The target is a nucleotide modification associated domain-containing protein from Eubacteriales.

Target sequence: MKEFTTIEKLQMRVSTTYGSVLKFGDYVLVTDACYKGGFTADIYEFVETLEETGLGDIECRLDHIGSAEQTFTDNGHAIAWCMEQVAK

Starting binder: GPELPTIRLRIRLDENGRVSDVVRLDENGNEIPADIAFFQVGPVLIARVLERDPRSGRLLAFIFTLELDAAALRAKLLELDIEDVPENQ

Here is the predicted structure of the unmutated complex.
Amino acid sequence: MKEFTTIEKLQMRVSTTYGSVLKFGDYVLVTDACYKGGFTADIYEFVETLEETGLGDIECRLDHIGSAEQTFTDNGHAIAWCMEQVAK
Amino acid sequence: GPELPTIRLRIRLDENGRVSDVVRLDENGNEIPADIAFFQVGPVLIARVLERDPRSGRLLAFIFTLELDAAALRAKLLELDIEDVPENQ
């Protein structure tokens, strides 16, 4: 039996999202519709770790790098802010 | 600003190099309770980790698509999805 059915089950718990999730190298740029209007913007970084766990495990992490202090009137401006941060 | 915590994961492998468990770690490397569902297709692991957004109080699903290299003990992020999880329905 294939595991793709399990992926579909995970995705069937979908909720409404009004923003975007964009991967840019190891950065992940996240925008989301704010409850009071506008869009938030956040930046994450995925970090592959070289481990010495001693048990043959794989370790990794997703770090929250920062957030815009303002909200934006539309999603495109929120994405642009994210791109400006990671292009430095 | 908002303080979503780091999501740190340990992926346990069995003696055949297949994923047997996915657990969340705190900053000291200790396993902590988390709502994680996962499955593997060949070298690709899909893991869903629930996390509460401290700004909005919304429950989010972080869905990691990882390419695993069991020989090198490394994971590469292929994709991340983030979805709202409704709680009162």

Every structure and binding effect described here is a computational prediction, not a measurement.

Problem: Binder R10 forms salt bridges with target D57 and E59, R58 pairs with target D32, and F64 rests on target L62. Is R10E/R58Y/F64P harmful or helpful?

Solution: Very harmful, apparently: no credible complex is predicted. Glutamate would face acidic neighbors, tyrosine cannot form a salt bridge, and proline disrupts strands, so any could be responsible. The starting design remains the incumbent, our best so far.

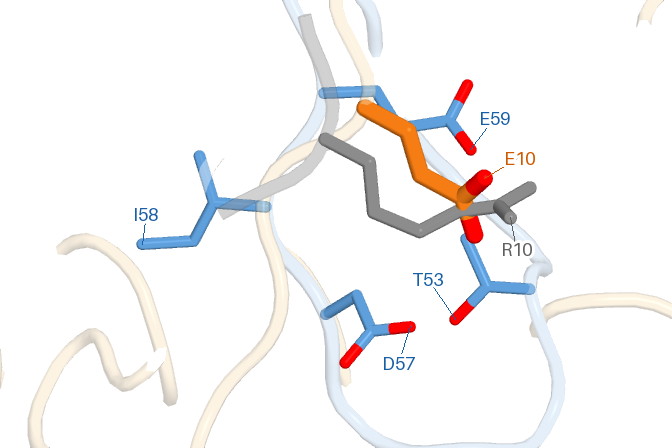
R10E overlaid on the earlier pose near target D57 and E59, with the old side chain gray, the new one orange and target residues blue. These views use one predicted model apiece and draw its polar contacts as dashes; some don't hold up in repeat predictions, and the text doesn't count them.

Problem: In a binder loop, L4 lies against target Y44 and H64, while T6 touches target R61 and hydrogen-bonds to D63. Is it true that L4M/T6N would leave binding unaffected?

Solution: No, predicted binding rises, and this variant becomes the incumbent. M4 keeps the target H64 contact, while N6 sits against target D63 and hydrogen-bonds to the H64 backbone. That bond may anchor the loop, though neither mutation is tested alone.

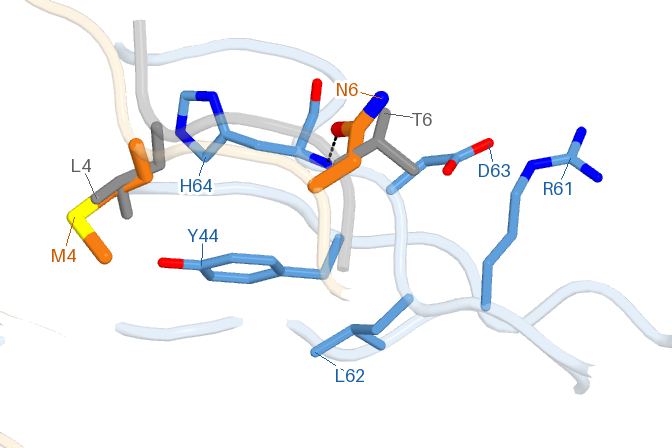
L4M and T6N beside target Y44, R61, D63 and H64.

Problem: Binder R10 pairs with target D57 and E59, S20 has no steady contact, and D69 grazes target I58. True or false: R10Y/S20H/D69I would outperform the incumbent.

Solution: False, it is predicted to underperform badly, with no reliable pose. Both variants replacing R10 collapse, suggesting that this acidic patch needs a positive partner, although each carries other mutations.

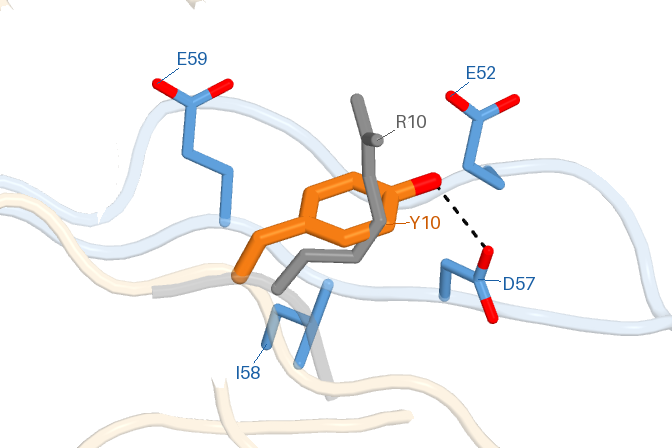
R10Y near target D57 and E59.

Problem: Binder L25 brushes target E59, F39 touches target F4, and R48 touches target M12. Does L25F/F39L/R48K render the binder less effective?

Solution: No, it is about equally effective in the model, and the incumbent stays. F25 leans on target E59, and K48 hydrogen-bonds to the target K9 backbone and touches L10. Binder R8 loses its salt bridge to target E59, so gains and losses may cancel.

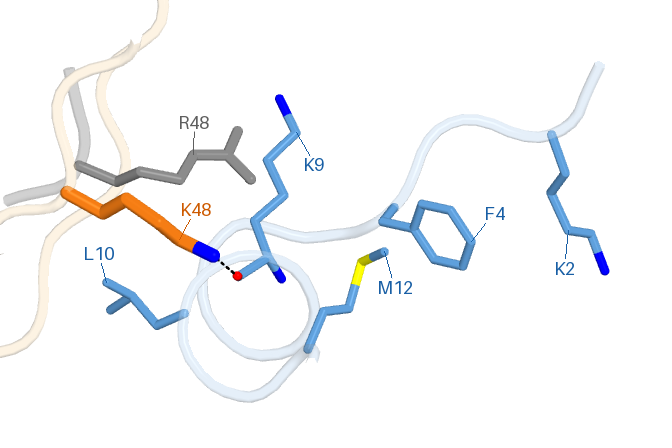
R48K among target K9, L10 and M12.

Problem: Binder E3 has no steady contact, while E83 lies along target R13, V14 and S15, hydrogen-bonding to the V14 backbone. Would E3P/E83V be a step backward?

Solution: No, the prediction is more like standing still, and neither mutation is kept. P3 skims target H64 and V83 retains only S15, so the lost hydrogen bond seems dispensable.

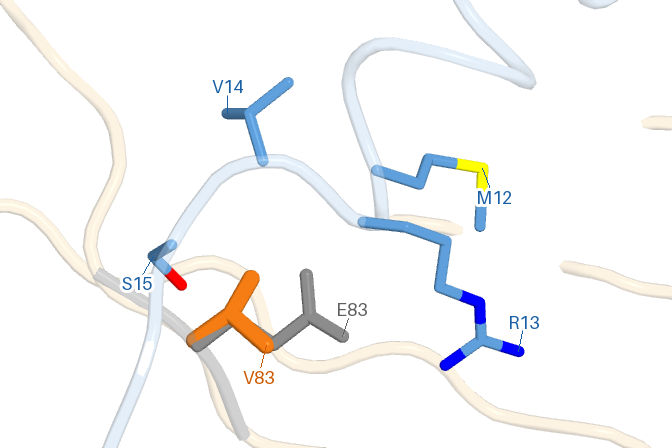
E83V beside target R13, V14 and S15.

Problem: Binder R12 grazes target D57, L13 rests on target I58, and R55 forms a salt bridge with target D42 and a hydrogen bond with S67. Is R12K/L13A/R55W harmful or helpful?

Solution: Severely harmful, the model suggests, with no dependable pose. Tryptophan cannot replace arginine's charge, and alanine offers less hydrophobic surface than leucine, but their effects cannot be separated.

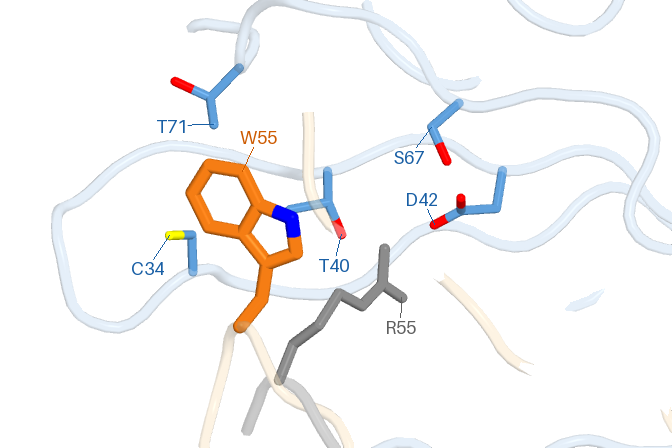
R55W near target D42 and S67.

Problem: Binder I7 pairs backbone to backbone with target L62, and E83 lies along target R13 to S15. Is it true that I7R/E83K would leave binding unaffected?

Solution: No, predicted binding drops, so the incumbent holds. R7 keeps the backbone pairing and leans on target L62, while K83 only brushes target V14 and S15. Positive charge may fit poorly beside hydrophobic target L62 or near target R13.

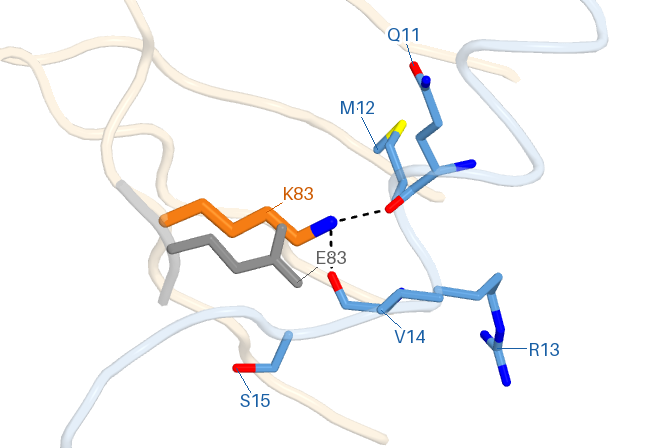
E83K near target R13, V14 and S15.

Problem: Binder Q40 and V41 make no steady target contact, while L80 nestles against target V28 and L62. True or false: Q40E/V41D/L80I would outperform the incumbent.

Solution: True, it is predicted to outperform it, and it takes over. I80 touches the same residues, and E40 and D41 still have no steady partner, so contacts do not explain the gain. Isoleucine's preference for strands or the added negative charge might contribute.

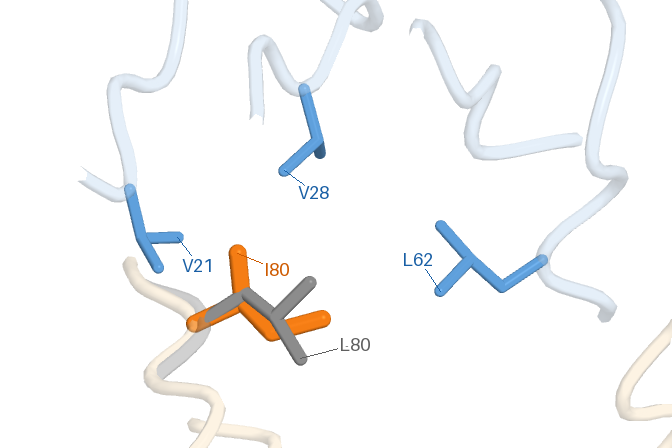
L80I against target V21, V28 and L62.

Problem: Binder F62 sits on target Y44 and L62, while L25 and I63 graze target E59 and Q11, respectively. Does L25T/F62K/I63M render the binder less effective?

Solution: No, computed binding is about the same, and the incumbent stands. K62 only skims target Y44, and binder R8 loses its salt bridge, while binder A75 gains contact with target C60. The ring at binder position 62 appears optional.

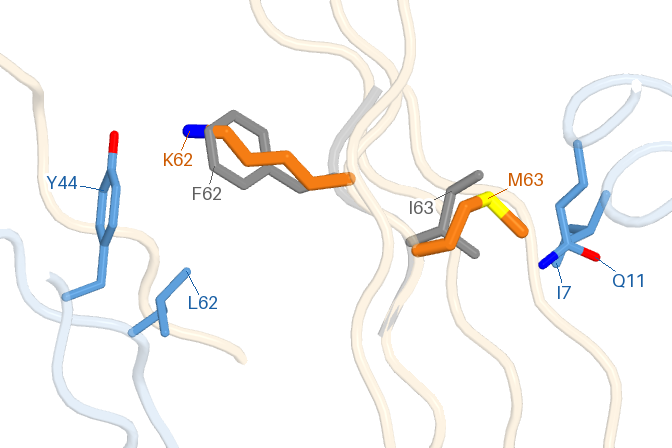
F62K and I63M near target Q11, Y44 and L62.

Problem: Binder L13 touches target I58, L77 lies against target K23 and F46, and E83 now only brushes target V14 and T16. Would L13P/L77Q/E83D be a step backward?

Solution: No, the model shows little movement, and nothing is carried forward. P13 contacts target G56, Q77 keeps both neighbors and hydrogen-bonds to target D26, and D83 bonds to target S15 and the T16 backbone. Such polar bonds may only repay the cost of displacing water.

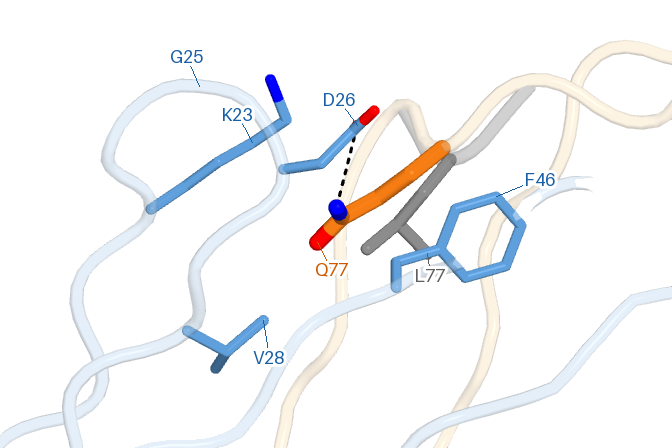
L77Q among target K23, D26 and F46.

Problem: Binder D35 has no steady contact, and in this incumbent F39 covers target T5, I7 and E8. Is D35E/F39V harmful or helpful?

Solution: Neither, apparently, so the prediction leaves the incumbent in place. E35 finds no partner and the smaller V39 touches target L10. This part of the interface seems adaptable.

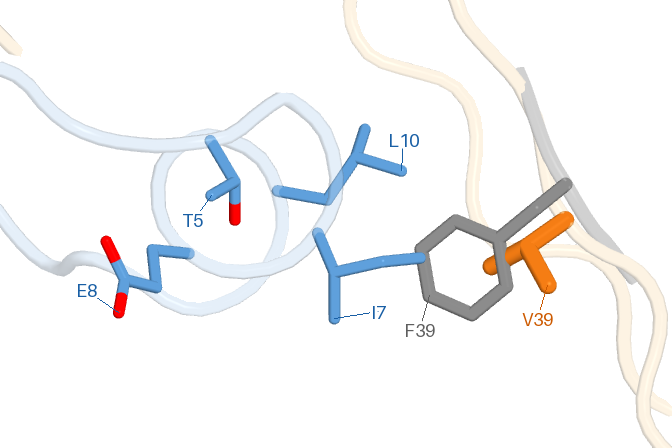
F39V near target T5, I7, E8 and L10.

Problem: Binder L9 pairs through its backbone with target C60, and E79 grazes target K23. Is it true that L9I/E79D would leave binding unaffected?

Solution: Yes, predicted binding is essentially unaffected, and the incumbent stays. I9 preserves the pairing and adds packing against target C60, while D79 still skims target K23. Both swaps conserve the chemistry, which probably explains the tie.

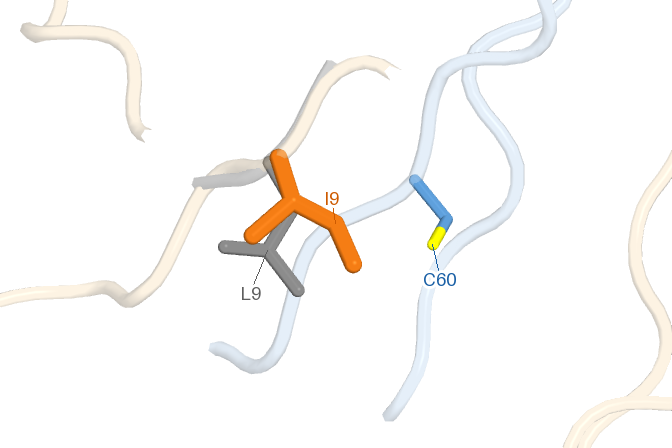
L9I beside target C60.

Problem: Binder K76 brushes target F46 and E48, while L77 rests on target K23 and F46, with a backbone hydrogen bond to K23. True or false: K76G/L77M would outperform the incumbent.

Solution: False, it is predicted to fall far behind, with no trustworthy pose. Since glutamine is tolerated at binder position 77, suspicion falls on glycine, whose flexibility could loosen the strand. Methionine is not ruled out.

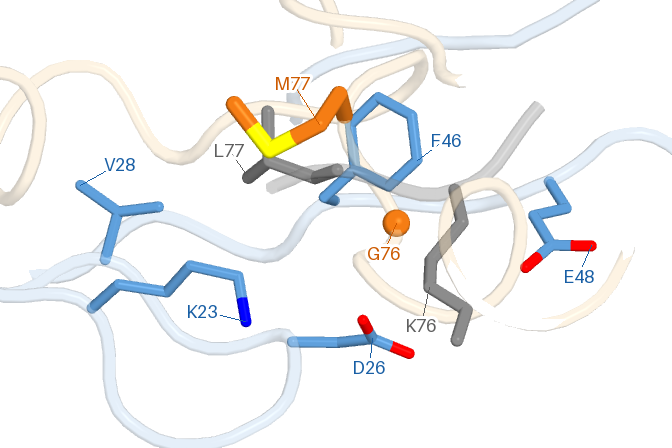
K76G and L77M overlaid on the earlier pose near target K23, F46 and E48.

Problem: Binder M4 touches target H64. Binder I7 and I11 pair with the backbone of target L62 and I58, respectively, and I11 also packs against I58. Does M4N/I7R/I11L render the binder less effective?

Solution: Yes, it is less effective in the model, and is set aside. The backbone pairing survives, but N4 loses target H64 and binder F62 loses target Y44. Both variants containing I7R do worse, making it a suspect without isolating it.

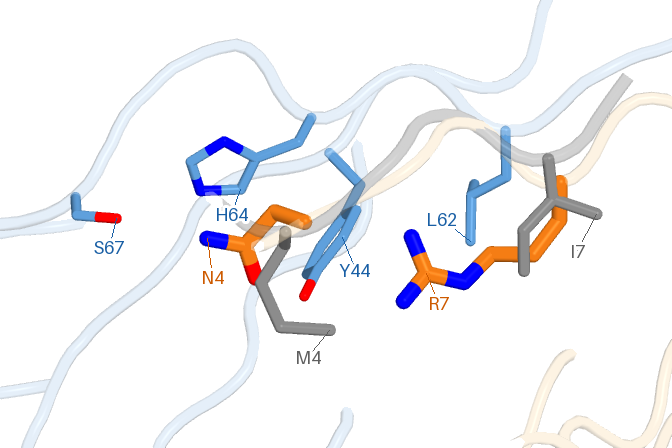
M4N and I7R near target Y44, L62 and H64.

Problem: Binder F39 covers target T5, I7 and E8, F62 sits on target Y44 and L62, and L78 grazes target K23. Would F39H/F62Y/L78F be a step backward?

Solution: No, predicted binding holds roughly level, and the incumbent remains. H39 has no steady contact, Y62 keeps only target L62, and F78 still skims target K23. Packing from binder position 39 seems to contribute little.

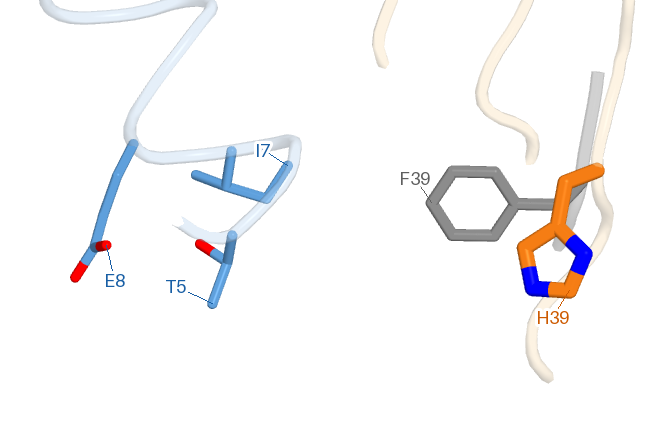
F39H near target T5, I7 and E8.

Problem: Binder N6 hydrogen-bonds to target D63 and the H64 backbone, F62 sits on target Y44 and L62, and D81 brushes target V21. Is N6T/F62W/D81N harmful or helpful?

Solution: Neither, by this prediction, so the incumbent is unchanged. T6 touches target R61 and D63 without those bonds, W62 keeps both neighbors, and N81 remains peripheral. The tie cautions against crediting N6 alone for the earlier gain.

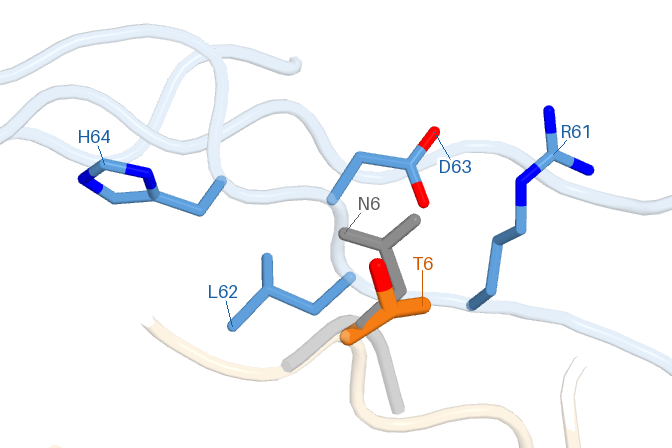
N6T beside target R61, D63 and H64.

The best design overall carries L4M/T6N/Q40E/V41D/L80I and is predicted to bind far better than the start.

Final binder: GPEMPNIRLRIRLDENGRVSDVVRLDENGNEIPADIAFFEDGPVLIARVLERDPRSGRLLAFIFTLELDAAALRAKLLEIDIEDVPENQ

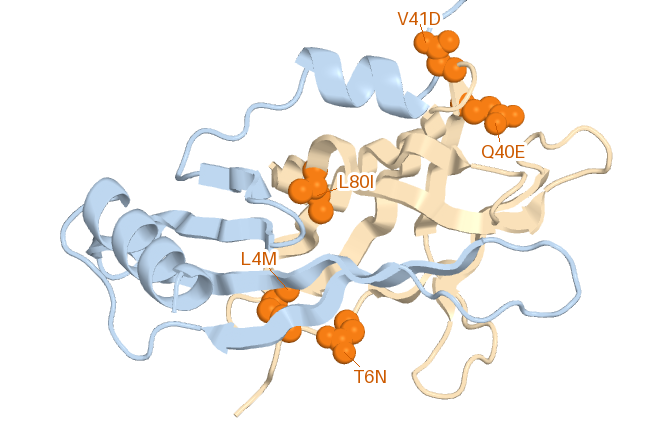
The final complex, with the target pale blue, the binder pale orange and side chains that differ from the start as orange spheres.

What does this target want? The predictions favor a binder strand whose residues 7, 9 and 11 pair with the backbone of target L62, C60 and I58. Hydrophobic side chains cover the surface alongside: binder I11, L68 and L73 on target I58, F64 and I80 on target L62, L66 on target F46, and I82 on target V21 and V30.

Around that core, the favored design places arginines opposite acids: binder R10 at target D57 and E59, R55 at D42, R58 at D32, and R74 at E48. Binder M4 and N6 hold the loop near target H64, while positions 39 and 62 accept varied side chains.

The predictions argue against removing the charge at binder positions 10, 55 or 58, placing arginine at 7, or putting proline at 64 or glycine at 76. Each warning comes from combined mutations, so the individual blame remains an inference.